The starting design is a nanobody of 121 residues, set against a YjgF-like protein from the leotiomyceta fungi (the target sequence may be a single domain of that protein). At the outset it has no well-defined position on the target.

Target sequence: MLLRFTQSQAIKSPGHVWLSGQIPADAEGNLIKGSMTEQAQAIIKNTEAILLEAGSSLEYVVKVVVYVKDAKVMPEFAAVYDPAFPHKPARSMVEVSSLPAGVDIQVDFIAVTMSPNL

Starting nanobody: QVQLQESGGGLVQAGGSLRLSCAASGRFSGILRMGWYRQAPGKERELVATILAFGITKYADSVRGRFTIARDNAKNTVYLQMNSLNPEDTAVYYCNARLYDDDLRRFGDYWGQGTQVTVSS

Predicted structure:
Amino acid sequence: MLLRFTQSQAIKSPGHVWLSGQIPADAEGNLIKGSMTEQAQAIIKNTEAILLEAGSSLEYVVKVVVYVKDAKVMPEFAAVYDPAFPHKPARSMVEVSSLPAGVDIQVDFIAVTMSPNL
Amino acid sequence: QVQLQESGGGLVQAGGSLRLSCAASGRFSGILRMGWYRQAPGKERELVATILAFGITKYADSVRGRFTIARDNAKNTVYLQMNSLNPEDTAVYYCNARLYDDDLRRFGDYWGQGTQVTVSS
Repeated sequence: MLLRFTQSQAIKSPGHVWLSGQIPADAEGNLIKGSMTEQAQAIIKNTEAILLEAGSSLEYVVKVVVYVKDAKVMPEFAAVYDPAFPHKPARSMVEVSSLPAGVDIQVDFIAVTMSPNL
Repeated sequence: QVQLQESGGGLVQAGGSLRLSCAASGRFSGILRMGWYRQAPGKERELVATILAFGITKYADSVRGRFTIARDNAKNTVYLQMNSLNPEDTAVYYCNARLYDDDLRRFGDYWGQGTQVTVSS
């Protein structure tokens, strides 16, 4: 089984997993263009899957950076995010002029692992 | 204090179906994982099924295709639909959840008291 340890989706280092920016996409890579709720759900679902493969989970996330095109979406994002991260990892939010593929939101995650990294 | 309450166990003939439920109550802020384990007399407790916060599921090989786990987030309840039951499924079924306990301010694992499932031949 693999990641994919050498893939750009995530990089493992001793005790940590560094995820590439997560955009709202389905499992096939197609963009989710629905509500901010649907987009946040897709981002966090994909993140959970990547973390699980890397020997981690949402509870081990320690840092989050949220990039949005319009900060007015943050309450809707938070309504999905807050129940998934009750331990309140360190989080920053940045409003930006553009994002890859023209998405409205991208999120960076850093987590710790229970397994050794390469 | 967090509690898990199972229901839905009982006696059923082989080939039948049962649906187990488990509701979490208490002061908690999120459920990372819920699931079912079972323990037959003289055997070790074994995983049956789990479901993660955003829907990733895992099943023991012995139940794959016959059992379905589902979660109602509004009710903090997990269900196990058990179809095509056979006598080897006889066991006490335990609900398990990993959740963020608001009183302890950390993630913890919680277990129900168990519900008996008996499948007669």

All structures and changes in binding described here are computed predictions, not experimental observations. Residues are numbered sequentially along each chain, not by an antibody scheme. Every substitution is in the nanobody, and each mutant is compared with the working design, the best one so far.

## Mutant 1: position 100

What does Y100->F, in CDR3, do to the starting design?

The modelled interaction gets stronger. The nanobody now takes up a definite position, with its F100 against P86 and H87 in a target loop. Aromatic rings pack well on proline and histidine. Since the substitution removes only a hydroxyl, that polar group is probably hard to accommodate here. This mutant becomes the working design.

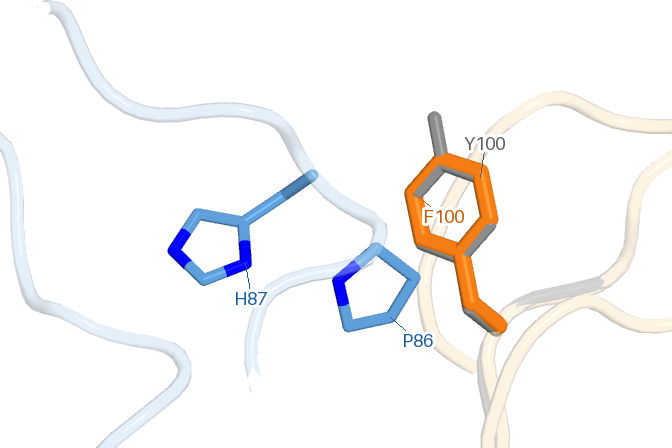
Y100->F beside target P86 and H87, with the old side chain in gray, the new one in orange and target residues in blue. In every panel, a dashed line is a polar contact in that particular model; the description keeps to bonds found in a majority of the models.

## Mutant 2: position 100

How does the design respond to F100->I?

There is a large predicted loss. The nanobody's F100 lies against target P86 and H87, whereas the isoleucine version has no reliable placement. Both side chains are hydrophobic, so shape is the likely issue: a short, branched group cannot offer the broad face of a ring. F100 stays.

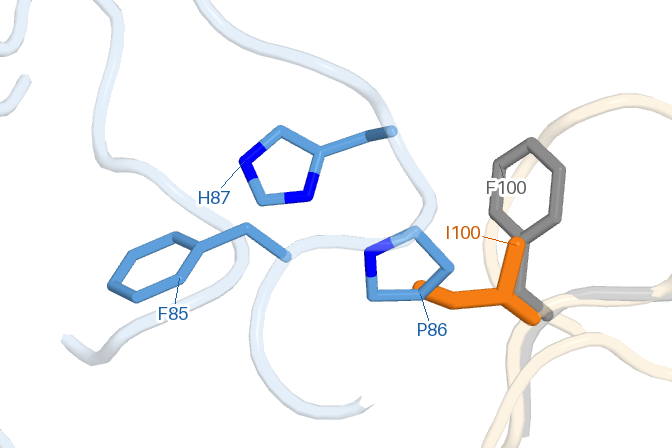
F100->I with the two designs superimposed, near target F85, P86 and H87.

## Mutant 3: position 54

What follows from F54->Y in CDR2?

The predicted effect is strongly negative. The nanobody's F54 nestles among target Q41, I44, K45, V80 and A84, all in helices, and with tyrosine the binding arrangement becomes uncertain. Much of this site is nonpolar, so the added hydroxyl may be crowded or buried without a hydrogen-bond partner. The working design is unchanged.

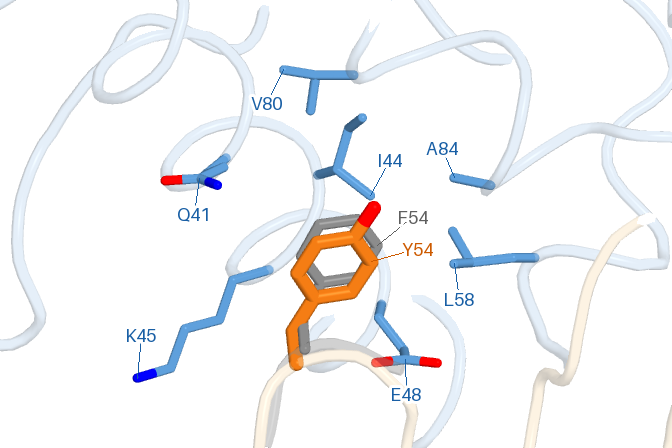
F54->Y among target Q41, I44, K45, E48, L58, V80 and A84.

## Mutant 4: positions 32 and 107

What happens with L32->R/F107->T, in CDR1 and CDR3?

The modelled interaction gets much weaker. In the working design, the nanobody's L32 rests on target E59, and its F107 covers E59, P86 and H87. The mutant cannot be placed with confidence. Arginine might in principle pair with the glutamate, but it is bulky, and threonine supplies far less packing surface than phenylalanine. The pair alone cannot show which matters more, and neither is kept.

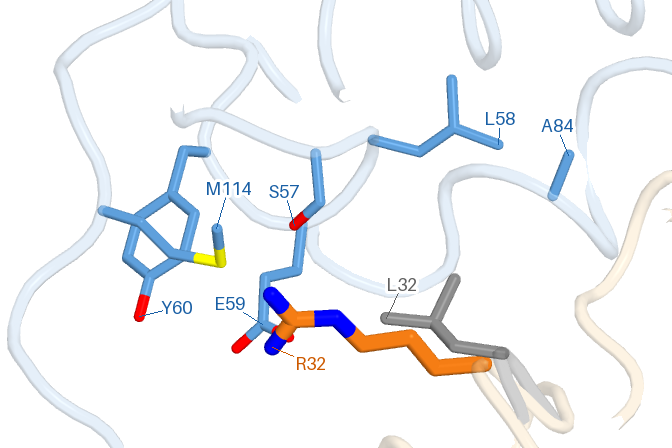
L32->R with the two designs superimposed, near target S57, L58, E59, Y60, A84 and M114.

## Mutant 5: positions 52 and 56

How does CDR2 fare with L52->F/I56->N?

The pair is predicted to be beneficial. At nanobody position 52, leucine contacts target E48, while phenylalanine also reaches the target's own L52. At position 56, isoleucine simply leans on target E48 and A49. Asparagine keeps the A49 contact and hydrogen-bonds to E48 and to the backbone of K45. The backbones of nanobody A53 and F54 gain hydrogen bonds to E48 too.

The loop thus surrounds the glutamate with polar partners while extending its nonpolar contact. That plausibly explains the gain, though the credit cannot be divided between the substitutions. Both enter the working design.

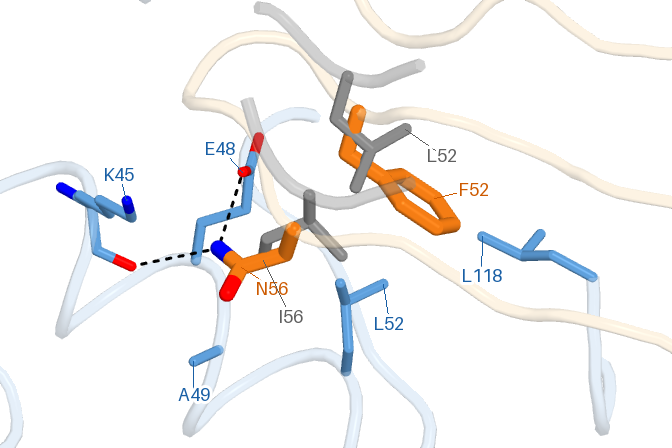
L52->F/I56->N beside target K45, E48, A49, L52 and L118.

## Mutant 6: position 107

What is the effect of F107->R?

It is predicted to be highly deleterious. The nanobody's F107 spans target E59, P86 and H87, and replacing it leaves no dependable model of the complex. A nearby glutamate makes arginine look reasonable, but a flexible, charged chain apparently cannot stand in for the ring's packing. F107 is retained.

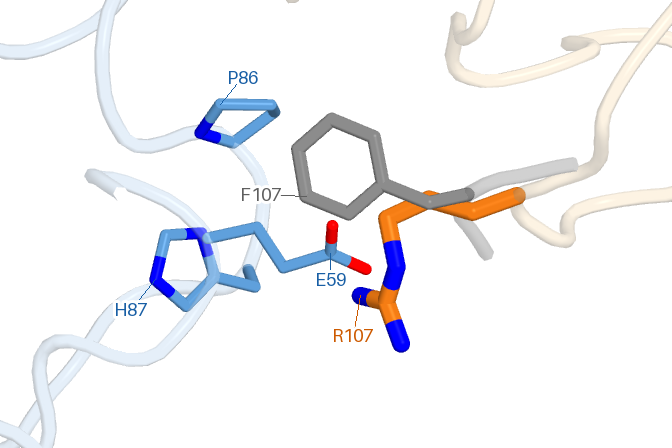
F107->R with the two designs superimposed, near target E59, P86 and H87.

## Mutant 7: positions 54 and 100

What comes of F54->M/F100->W?

The result is a predicted gain. The nanobody's M54 keeps the contacts with target Q41, I44 and K45 and the backbone hydrogen bond to E48. It gives up L58, V80 and A84 but now packs against E48, and nanobody N56 settles against target K45. W100 occupies the same place as F100, on target P86 and H87.

Flexible methionine may follow the helix surface more comfortably, and tryptophan offers the loop a broader ring. Either or both could be responsible, and both are carried forward.

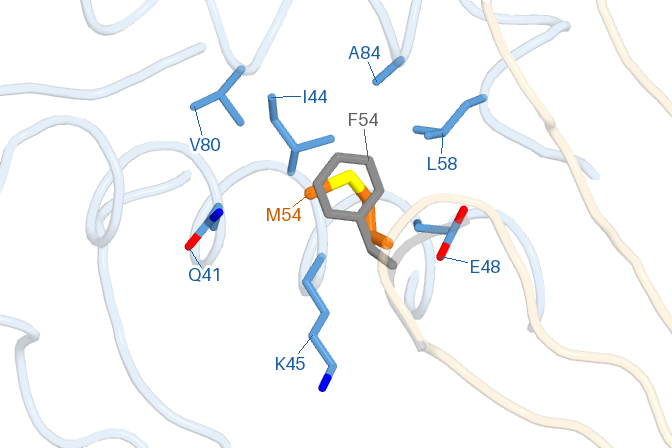
F54->M among target Q41, I44, K45, E48, L58, V80 and A84.

## Mutant 8: positions 30 and 56

How does G30->S/N56->P compare with the working design?

The modelled interaction gets weaker. In CDR1, G30 only grazes target P83, while serine hydrogen-bonds to that residue's backbone and contacts P86. In CDR2, proline rests on target E48 and L52 but lacks asparagine's hydrogen bonds to K45 and E48 and its packing on K45 and A49. Nanobody F52 also loses contact with E48.

Proline has no hydrogen-bond donor, so disruption of CDR2 is a plausible cause, although serine is not tested alone. Both substitutions are dropped.

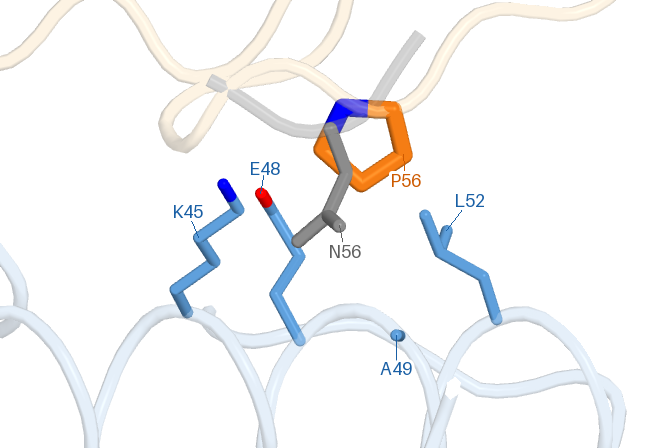
N56->P beside target K45, E48, A49 and L52.

## Mutant 9: position 55

What does G55->S do in CDR2?

It is predicted to be roughly neutral. Glycine and serine both make only glancing contact with target K45 and E48. The backbone of nanobody M54 gains a hydrogen bond to K45, while N56 stops packing against that residue, and these small changes may cancel. The working design keeps G55.

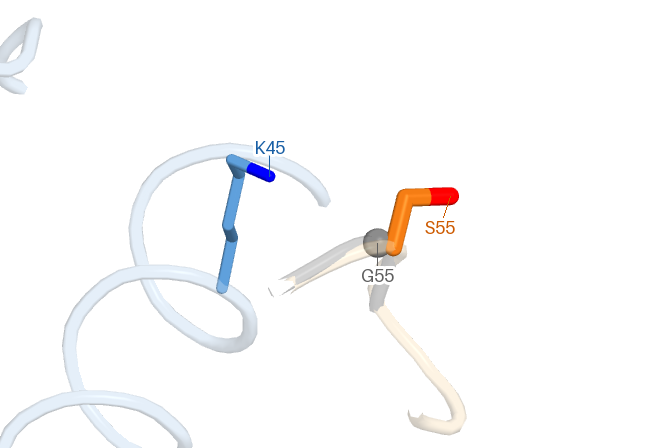
G55->S beside target K45.

## Mutant 10: position 29

What is the outcome of S29->D in CDR1?

Predicted binding is essentially unchanged. The nanobody's S29 brushes target P83 and P86, and aspartate sits more fully against P86. Proline offers a carboxylate neither an opposite charge nor a hydrogen-bond donor, which may be why the closer contact brings no clear benefit. S29 remains.

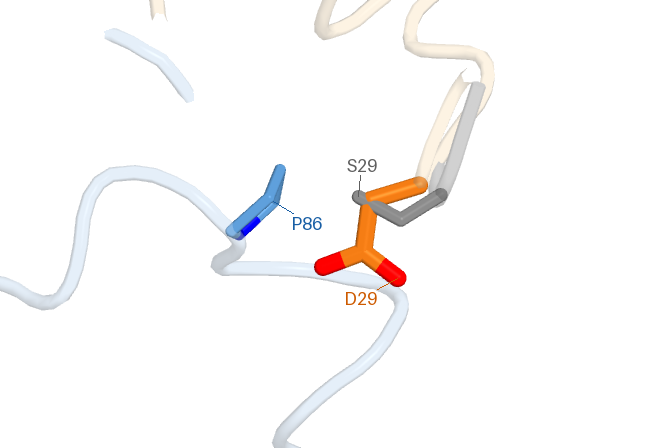
S29->D beside target P86.

## Mutant 11: position 54

Where does M54->R leave the design?

The modelled interaction weakens sharply. The nanobody's M54 lies across target Q41, I44, K45 and E48, but the arginine mutant has no convincing placement. Although E48 is a potential partner, arginine would also bring positive charge up against nonpolar I44 and like-charged K45. Together with the tyrosine result, this suggests that the site prefers a side chain without a polar tip. M54 stays.

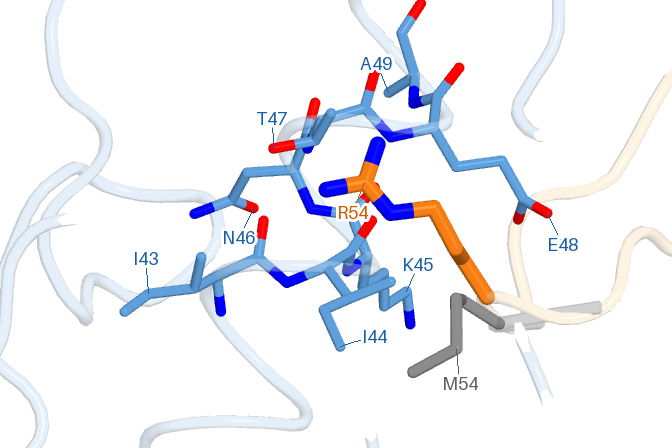
M54->R with the two designs superimposed, beside target residues I43 through A49.

## Mutant 12: position 32

How does L32->S affect the design?

The predicted effect is positive. The nanobody's L32 packs against target E59, whereas serine only skims E48, S57 and E59. No new bond accounts for the improvement. Perhaps a small polar residue suits these acidic surroundings better than leucine, or leaves neighboring side chains more room. This mutant becomes the working design.

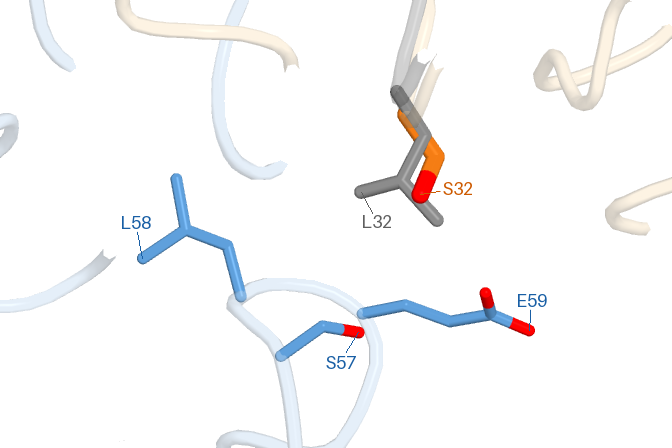
L32->S beside target S57, L58 and E59.

## Mutant 13: position 107

What does F107->P do to the complex?

It brings a large predicted loss. The nanobody adopts a different binding arrangement, with P107 against target L58 and A84 instead of E59, P86 and H87. Proline both removes the aromatic face and constrains the CDR3 backbone, and either change could unseat the loop. The substitution is discarded.

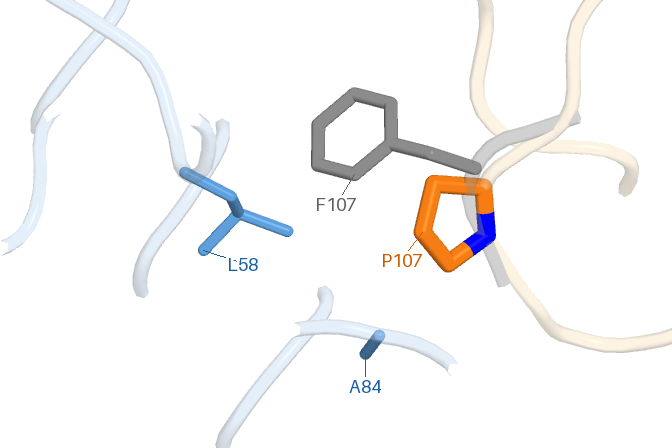
F107->P with the two designs superimposed, near target L58 and A84.

## Mutant 14: positions 30 and 53

What results from G30->R/A53->V?

The pair is predicted to be strongly deleterious. Where the nanobody's G30 scarcely meets target P83 and P86, arginine packs on both and hydrogen-bonds to the P83 backbone. V53 preserves alanine's backbone hydrogen bond to target E48 and adds contact with L58.

These contacts do not explain the loss. Larger side chains could strain the loops, or glycine's flexibility could matter, but neither substitution is tested separately. G30 and A53 remain.

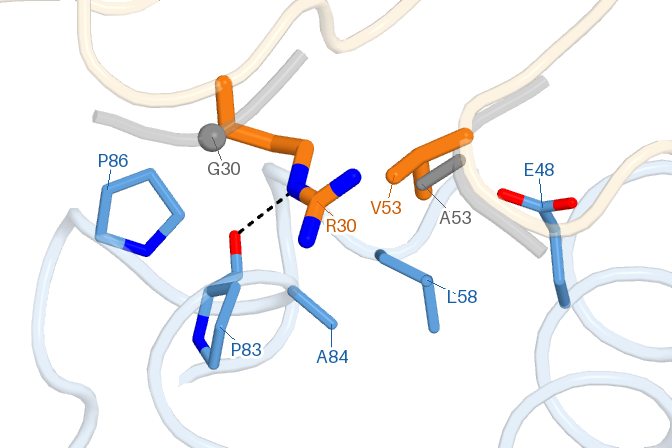
G30->R/A53->V near target E48, L58, P83, A84 and P86.

## Mutant 15: position 107

How does the nanobody fare with F107->V?

The modelled interaction gets far weaker. Valine only just reaches target E59 and loses the contacts that phenylalanine makes with P86 and H87. It is nonpolar but evidently too short to bridge them. Arginine, proline and valine each give a large predicted loss here, pointing to a need for the ring's size and shape. F107 is kept.

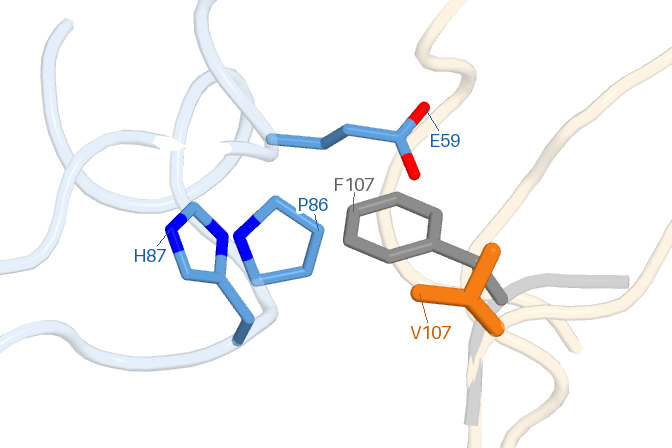
F107->V beside target E59, P86 and H87.

## Mutant 16: positions 54 and 56

What is the effect of M54->H/N56->Y?

The predicted loss is large. The nanobody shifts on the target: H54 leaves methionine's site on Q41, I44, K45 and E48 and makes only slight contact with target L52. Y56 lies against target M114, without asparagine's hydrogen bonds to K45 and E48, and nanobody F52 loses its E48 contact. A polar ring at 54 and a bulky one at 56 probably cannot reproduce the fit of CDR2 along the helix, though their separate effects are unknown. Neither is adopted.

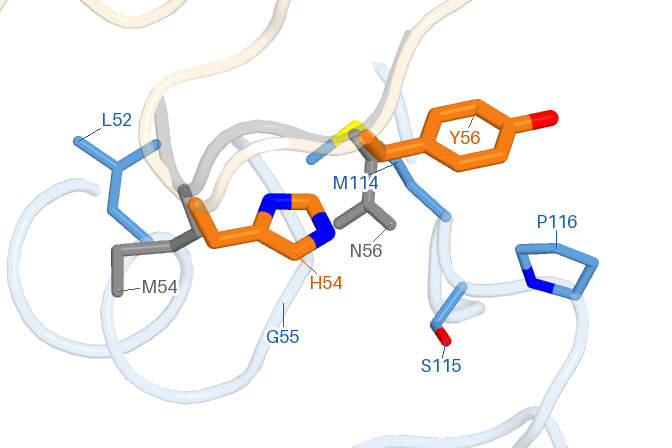
M54->H/N56->Y with the two designs superimposed, near target L52, G55, M114, S115 and P116.

## The resulting design

The best design overall is mutant 12, which differs from the start by L32->S/L52->F/F54->M/I56->N/Y100->W. Its predicted binding is far stronger than that of the starting nanobody, and its interface is modelled with confidence.

Final nanobody: QVQLQESGGGLVQAGGSLRLSCAASGRFSGISRMGWYRQAPGKERELVATIFAMGNTKYADSVRGRFTIARDNAKNTVYLQMNSLNPEDTAVYYCNARLWDDDLRRFGDYWGQGTQVTVSS

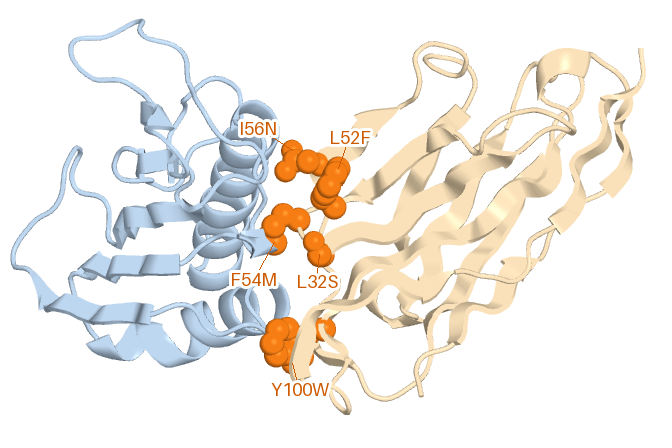
The whole final complex, with the target in pale blue, the nanobody in pale orange and the side chains that differ from the start as orange spheres.

## What this target wants

The predictions favor a binder that holds two patches. On the target helix running through Q41 to L52, CDR2 supplies nonpolar packing and hydrogen bonds. Binder position 54 suits methionine or phenylalanine against target I44 and its neighbors. F52 and N56, favored as a pair, provide a ring against target L52 and a compact amide that bonds to K45 and E48. The backbone at binder positions 53 and 54 also hydrogen-bonds to E48.

At target E59, P86 and H87, the predictions favor aromatic side chains from CDR3: phenylalanine or tryptophan at 100, and phenylalanine at 107. The binder's R98 adds a salt bridge to E59, although no mutant tests its importance. In CDR1, small, polar serine is preferred to leucine at 32, while the substitutions tried at 29 and at CDR2 position 55 make little predicted difference.

The models argue against tyrosine or arginine at binder position 54, tyrosine or isoleucine at 100, and giving up the aromatic ring at 107. With less certainty, because the evidence comes from paired substitutions, they also discourage replacing N56 with proline or tyrosine and enlarging G30 or A53. Extra contacts, or a charge placed near an opposite one, do not by themselves ensure a predicted gain.